The target was the Laminin G-like domain of Drosophila melanogaster Neural-cadherin: TIPTTFKAQSYVKYALSFEPDRFSTQVQLRFRTREEYGELFRVSDQHNREYGILEIKDGHLHFRYNLNSLRTEEKDLWLNAIVVNDGQWHVVKVNRYGSAATLELDGGEGRRYNETFEFVGHQWLLVDKQEGVYAGGKAEYTGVRTFEVYADYQKSCLDDIRLEGKHLPLPPAMNGTQWGQATMARNLEKGC

The starting design was a 64-residue minibinder: GVKSYETEKYLASKVILPSGEEYALVLKKAENGNKDDDEIFIYDLDNNEKKITRKEYEEILAAA

The two are predicted to dock like this:
């Protein structure tokens, strides 16, 4: 794969060529950054009321998700003992199944692993395959508090993005795979 | 068919019945280790929640 540098105000919007599973979410990608903040990858319904967001906050890796479209009941699964903005390539893997999730960094040994301990409640995430899948954040104002992407993924790199194990393209080197197209892309540079 | 994910405290399953109906089953393992105290919930696609018995849970799994 060929990595992509994300610059200020950058993002990729995807249109998927498959129907995402409602019960489970699986995201895997490689990233490299020295920034303390940045949204890596997001899946959501059409209106961003149900979502799963993989992001870096204060140098820590977080998976935030909300499955209740009527009232936000966000869960925040994070690796509080590890900073990831060390300028090295890392692999992150997120798995959600119903309301439960796991978060793994670089194979998930020790402090590089965490999981949700409570998973009763809403169980389904209805990902909109045309409007709900982004990489590198999206600086749009929607009036929804849970859409606080005021720290886009910048001066940083992504590689090898997989949703449900399916390879998604990273422009400018690749605009499409059999599993999806990068329908909008801004402020990206080939390579890292 | 049935697809399940198990942790120390929970067993989460997606069930697809022969009719095509989909349900989520969540079994919360009792902290005291007594299976009779496990709490089991079923959710339809609209997230309508119902607490069910172990017998009902086993019947649903067997039907998938």
């Amino acid at each position: 794969t060929i990595p992509t540098t994300f610059k200020a105000q950058s993002y990729v919007k995807y249109a998927l060529s498959f129907e995402p599973d409602r019960f489970s979410t699986q995201v895997q990608l490689r990233f490299r950054t020295r920034e303390e903040y940045g949204e890596l990858f997001r899946v959501s319904d059409q209106h961003n009321r149900e979502y799963g967001i993989l992001e870096i906050k204060d140098g820590h890796l977080h998976f935030r998700y909300n499955l209740n479209s009527l009232r936000t009941e966000e869960k925040d699964l994070w690796l509080n003992a590890i900073v990831v903005n060390d300028g090295q390539w890392h692999v992150v893997k997120v798995n959600r199944y119903g309301s439960a999730a796991t978060l793994e960094l670089d194979g998930g040994e020790g402090r590089r692993y965490n999981e949700t301990f409570e998973f009763v409640g809403h169980q389904w995430l209805l990902v909109d395959k045309q409007e709900g899948v982004y990489a590198g954040g999206k600086a749009e104002y929607t009036g929804v508090r849970t859409f606080e992407v005021y720290a886009d993924y910048q001066k940083s790199c992504l590689d090898d993005i997989r949703l449900e194990g399916k390879h998604l393209p990273l422009p400018p080197a690749m605009n499409g795979t059999q599993w999806g197209q990068a329908t909008m892309a801004r402020n990206l540079e080939k390579g890292c | 068919g049935v697809k399940s994910y198990e942790t120390e405290k929970y067993l989460a399953s997606k069930v697809i019945l022969p009719s095509g109906e989909e349900y989520a089953l969540v079994l919360k393992k009792a902290e005291n280790g007594n299976k009779d105290d496990d709490e089991i919930f079923i959710y339809d696609l609209d997230n309508n929640e119902k607490k069910i018995t172990r017998k009902e849970y086993e019947e649903i799994l067997a039907a998938a």

The site consisted mostly of target loops, including D21 to F23, L67 and F117 to W124, along with Y97 on a strand. It offered aromatic side chains for packing and backbone groups for hydrogen bonding, and the binder faced it mainly with its β-strands. All structures and binding effects described here were predicted by computation, not measured. Each variant was made from, and compared with, the best design so far, called the parent sequence. Edits always refer to binder residues.

## Variant 1: D44N, L45F, E49Q

In silico, this variant's affinity declined relative to the parent sequence. Binder loop residue L45 had rested against target W124, whereas F45 lay against target R22. N44 kept the backbone hydrogen bond to target W124, and position 49 stayed peripheral. Binder Y5 also lost target F23, and Y10 lost target E118. No single edit could be blamed.

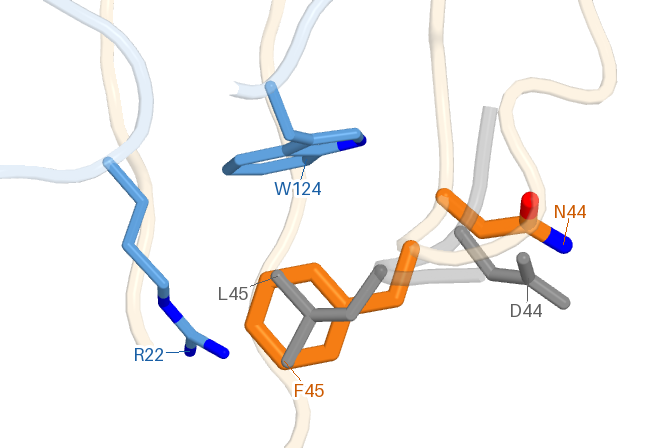
L45F and D44N near target R22 and W124, with old side chains gray, new ones orange and target residues blue. These views use one predicted model apiece and draw its polar contacts as dashes; the text goes by what most predictions agree on, which may be fewer bonds.

## Variant 2: N47Q

The predicted outcome for N47Q was a large gain of affinity. On strand 5, N47 had hydrogen-bonded to target H122 and the backbone of Q123. Glutamine bonded to the backbone of target L67, Q123 and W124 while packing against H122 and W124. Its extra methylene probably brought the amide within reach of more backbone, outweighing a lost hydrogen bond between binder Y10 and target E118. The edit was carried forward.

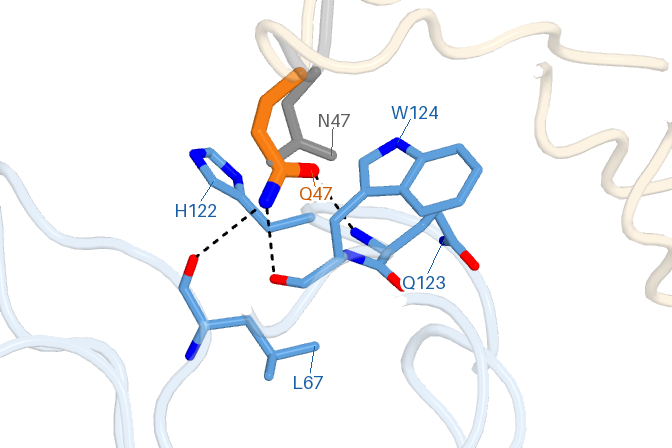
N47Q with target L67, H122, Q123 and W124.

## Variant 3: A12S

For modelled binding, A12S was beneficial. In the new parent sequence, this strand 2 alanine touched target F119, and serine did the same. The hydroxyl formed no identified hydrogen bond to the target, so the contacts did not explain the gain. S12 joined Q47 in the parent sequence.

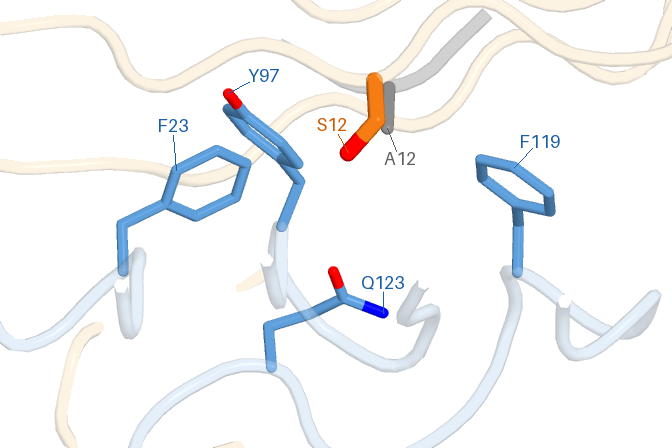
A12S with target F23, Y97, F119 and Q123.

## Variant 4: Y10L

With Y10L, the computed association deteriorated sharply. Leucine on strand 2 still met target F119, but binder T7 and S12 lost that residue, and K14 lost target W124. The broad tyrosine ring may have helped seat the surrounding sheet in a way that branched leucine could not.

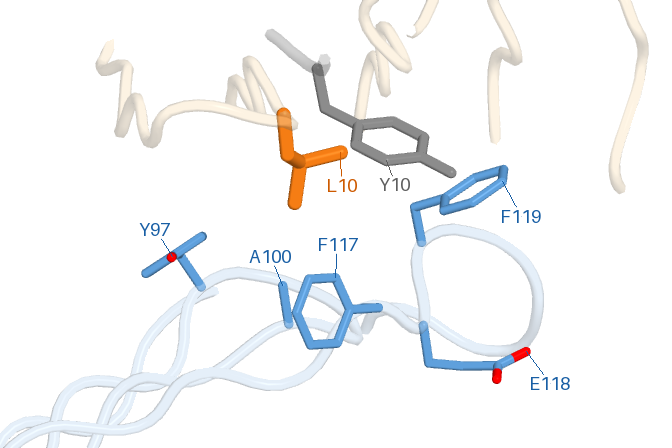
Y10L with target F117, E118 and F119.

## Variant 5: A24M

For the A24M variant, binding was predicted to weaken greatly. On strand 3, alanine had nestled against target F23, Q123 and W124. With methionine, the binder could not be placed reliably on the target. A space suited to a methyl group probably had no room for a long side chain.

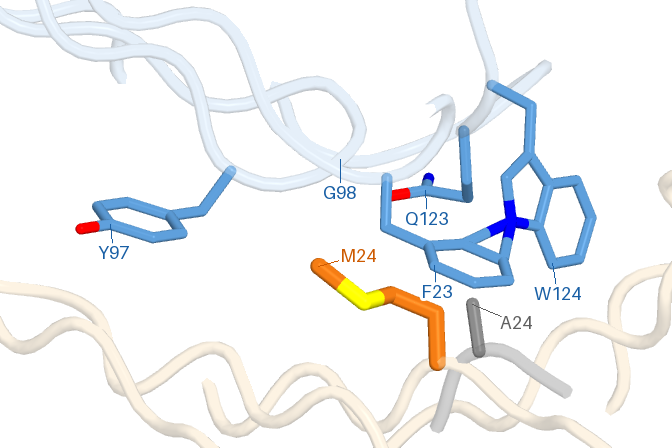
A24M with target F23, Q123 and W124.

## Variant 6: T7Y, Y10M, Y43L

In silico, affinity fell far below that of the parent sequence. Binder T7 and Y10 had both contacted target F119, while Y43 on strand 4 lay against target G121 and Q123 and hydrogen-bonded to the G121 backbone. Leucine has no side-chain group for such a bond, but no dependable complex emerged, and the edits' effects could not be separated.

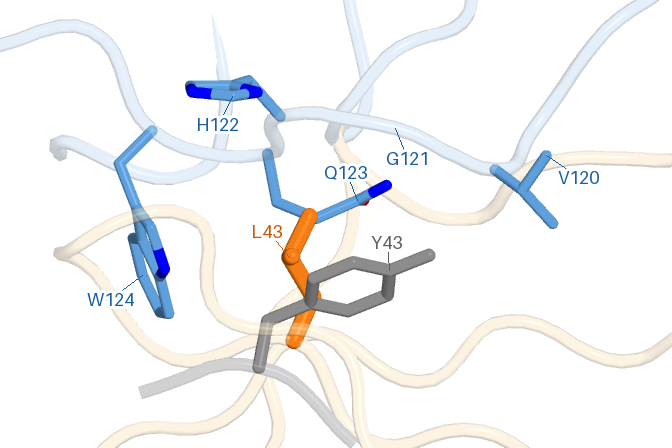
Y43L, laid onto the parent sequence's pose, with target V120 to W124.

## Variant 7: Y5S, D44N, L45R

The prediction for these edits was a large loss of affinity. In the parent sequence, Y5 on strand 1 touched target Y97 and F119, and D44 and L45 engaged target W124. The variant's binding geometry was uncertain. Removing an aromatic ring and replacing leucine with a charged residue were both plausible costs on this aromatic surface.

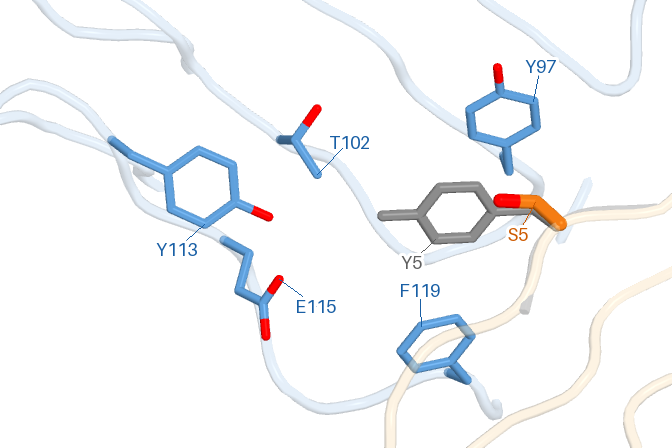
Y5S, superimposed on the parent sequence's pose, with target Y97, Y113 and F119.

## Variant 8: Y5F, S12V, Q47N

For predicted binding, this combination was strongly detrimental. It removed the hydroxyl of Y5, put a branched side chain beside target F119, and shortened the glutamine that had reached the backbone of target L67 and W124. With no trustworthy model of the complex, the new contacts were unknown.

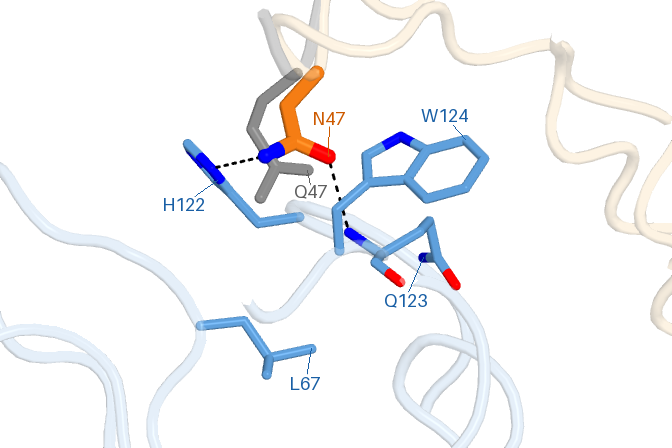
Q47N with target L67, H122, Q123 and W124.

## Variant 9: E22K, A24L, F41V

With these edits, the modelled association became much weaker, and the binder's placement was unresolved. E22 had only grazed target W124, whereas F41 on strand 4 had packed against target V120. Crowding by L24 near target F23, Q123 and W124 would agree with A24M, although the other edits may have contributed.

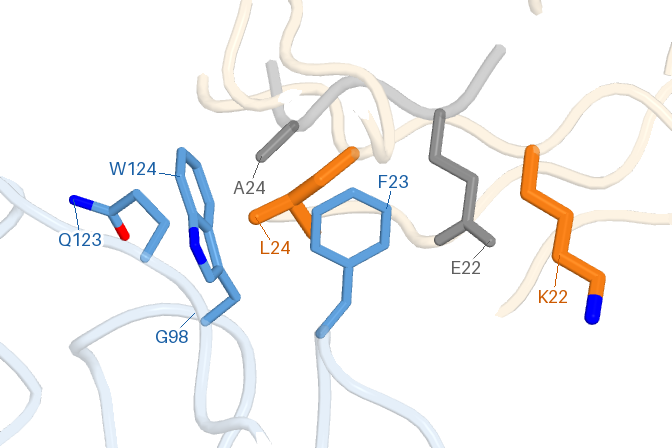
A24L and E22K with target F23, G98, Q123 and W124.

## Variant 10: Y10R

For the Y10R variant, binding was expected to deteriorate. Arginine kept the contact with target F119, yet binder T7 and S12 lost theirs, as they had with leucine. Merely reaching F119 seemed insufficient, and a flexible, charged chain was probably a poor substitute for a flat ring.

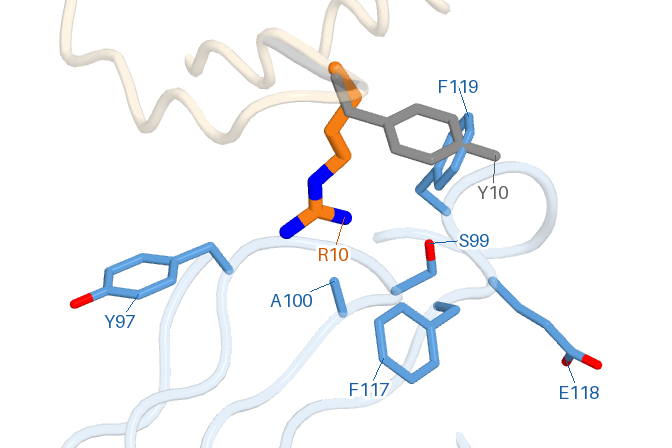
Y10R with target Y97, F117, E118 and F119.

## Variant 11: E49R

In silico, E49R lowered affinity steeply. The strand 5 glutamate had only skimmed target V120 and G121, and arginine skimmed V120 alone, while binder S12 lost target F119. These small changes did not explain so large a drop. The charge reversal may have disturbed the binder itself.

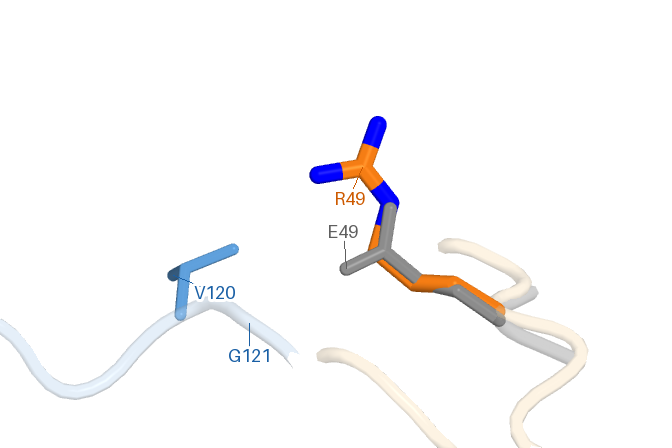
E49R with target V120 and G121.

## Variant 12: K14W

The predicted outcome for K14W was a loss of affinity. On strand 2, lysine had formed a salt bridge with target D21 and leaned on F23 and W124. Tryptophan touched the same residues but could not pair with the negative charge, a likely reason for the decline. Binder Q47 also lost its hydrogen bond to target L67.

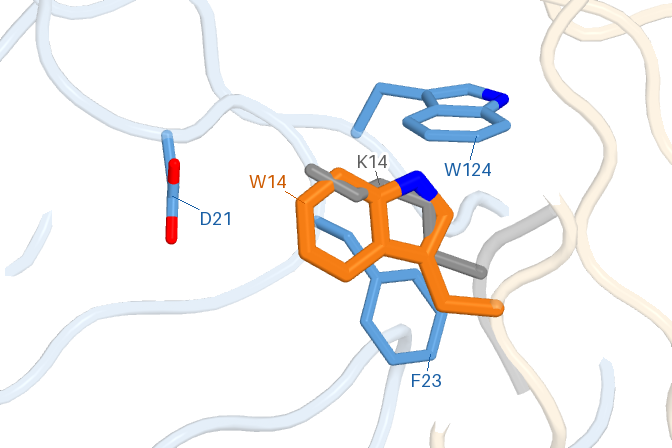
K14W with target D21, F23 and W124.

## Variant 13: S4T, I16V, A63K

For computed binding, these edits were beneficial. The positions, on strand 1, strand 2 and the helix respectively, made no lasting target contact before or after, and binder K14 lost its packing against target W124. The contacts therefore left the gain unexplained. Threonine and valine suit β-strands, so an effect on the fold was possible, but no edit was tested alone. All three entered the parent sequence.

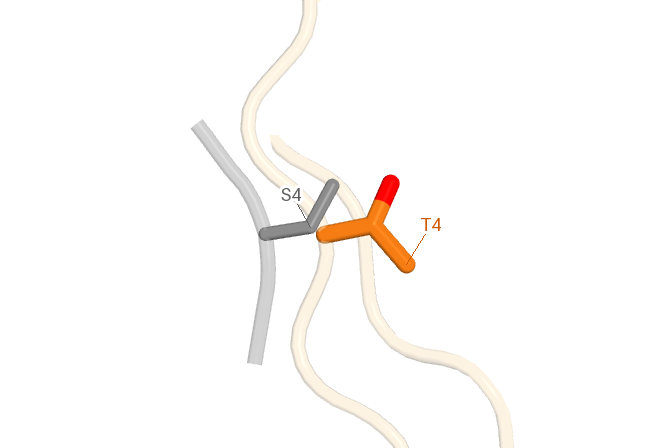
S4T, with no target residue close enough to be drawn.

## Variant 14: Y10I, E22F, E49Y

With these edits, the predicted association worsened greatly. In this parent sequence, Y10 hydrogen-bonded to target E118 and touched F119; isoleucine kept only the latter contact. F22 settled against target W124, and Y49 had no steady partner. Binder K9, K28 and Q47 gained interactions with target F117, F119 and H122 respectively. However, binder T7 and S12 lost target F119, and Q47 lost target L67. The new contacts apparently did not compensate.

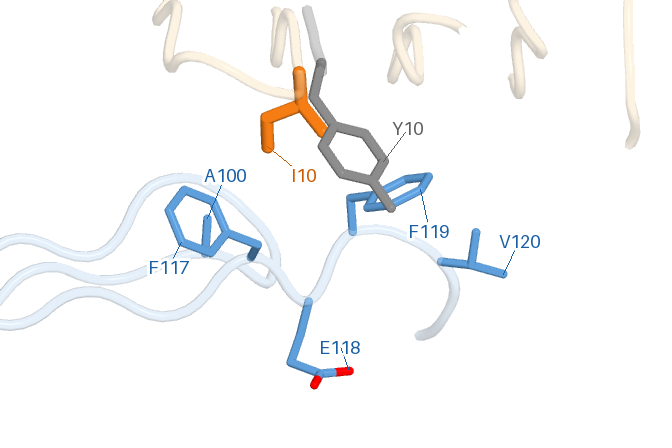
Y10I with target F117, E118, F119 and V120.

## Variant 15: S12F

For the S12F variant, binding was predicted to be far weaker. Serine had fitted against target Y97 and F119, whereas phenylalanine met target A100, E118 and Q123. Binder V26 gained target Q123, but Y5 lost target F23 and T7 lost target F119. The ring was probably too bulky to fit without rearranging the interface.

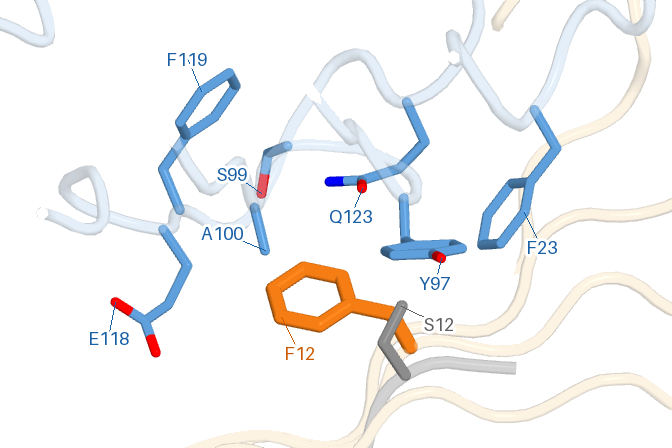
S12F with target Y97, A100, E118, F119 and Q123.

## Variant 16: Q47N

In silico, affinity declined with Q47N alone. Asparagine still packed against target H122 and W124 and hydrogen-bonded to H122 and the Q123 backbone, but the bonds to the L67 and W124 backbone disappeared. Because both side chains end in an amide, this reversal supported reach as glutamine's advantage.

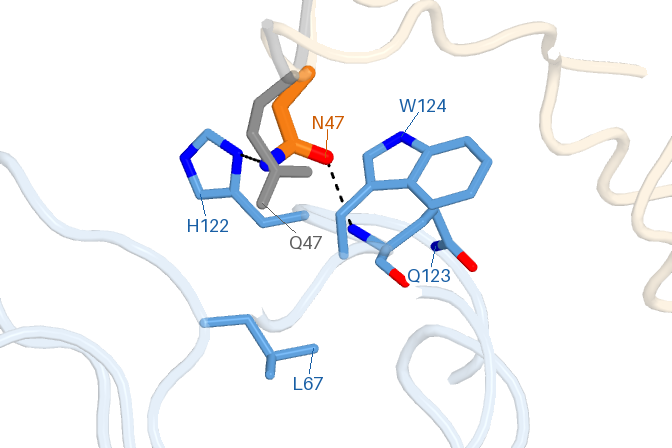
Q47N with target L67, H122, Q123 and W124.

## Variant 17: S12V

The prediction for S12V was a large loss of affinity. Serine had sat against target Y97 and F119, and valine yielded no reliable bound arrangement. Together with S12F, this suggested that even modest extra bulk was too much here. It may also have contributed to the loss in variant 8.

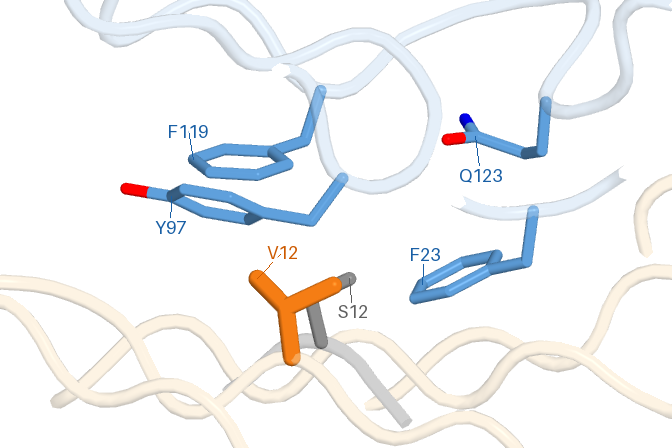
S12V with target F23, Y97, F119 and Q123.

## The final design and what the target wants

The best design carried S4T, A12S, I16V, N47Q and A63K: GVKTYETEKYLSSKVVLPSGEEYALVLKKAENGNKDDDEIFIYDLDQNEKKITRKEYEEILAKA

It was predicted to bind far better than the starting design, with a confidently modelled interface.

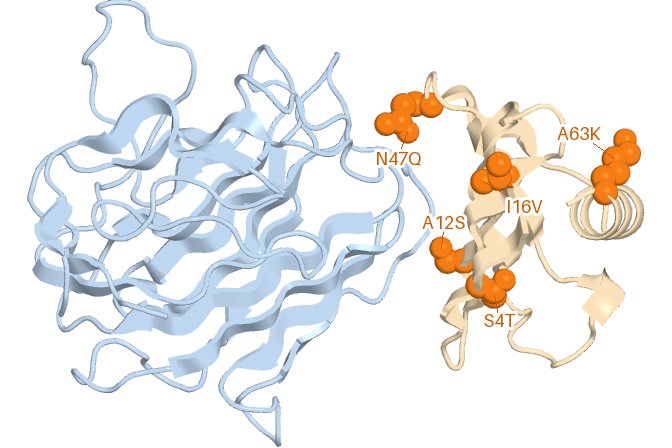
The final complex, with the target pale blue, the binder pale orange and side chains that differ from the start as orange spheres.

The predictions favored glutamine at binder position 47, long enough to hydrogen-bond to the backbone of target L67, Q123 and W124. They favored small residues against the target's aromatic rings: serine at 12, beside Y97 and F119, and alanine at 24, beside F23 and W124. Tyrosine was preferred at 10, next to target E118 and F119, and lysine at 14, opposite target D21.

Binder Y5, T7, V26, F41, Y43, D44 and L45 completed the interface through packing and hydrogen bonds involving backbone. None was edited alone, so their individual needs remained less certain. The predictions argued against bulk at 12 or 24, replacing the ring at 10, giving up the salt bridge at 14, shortening 47, and placing arginine at 49.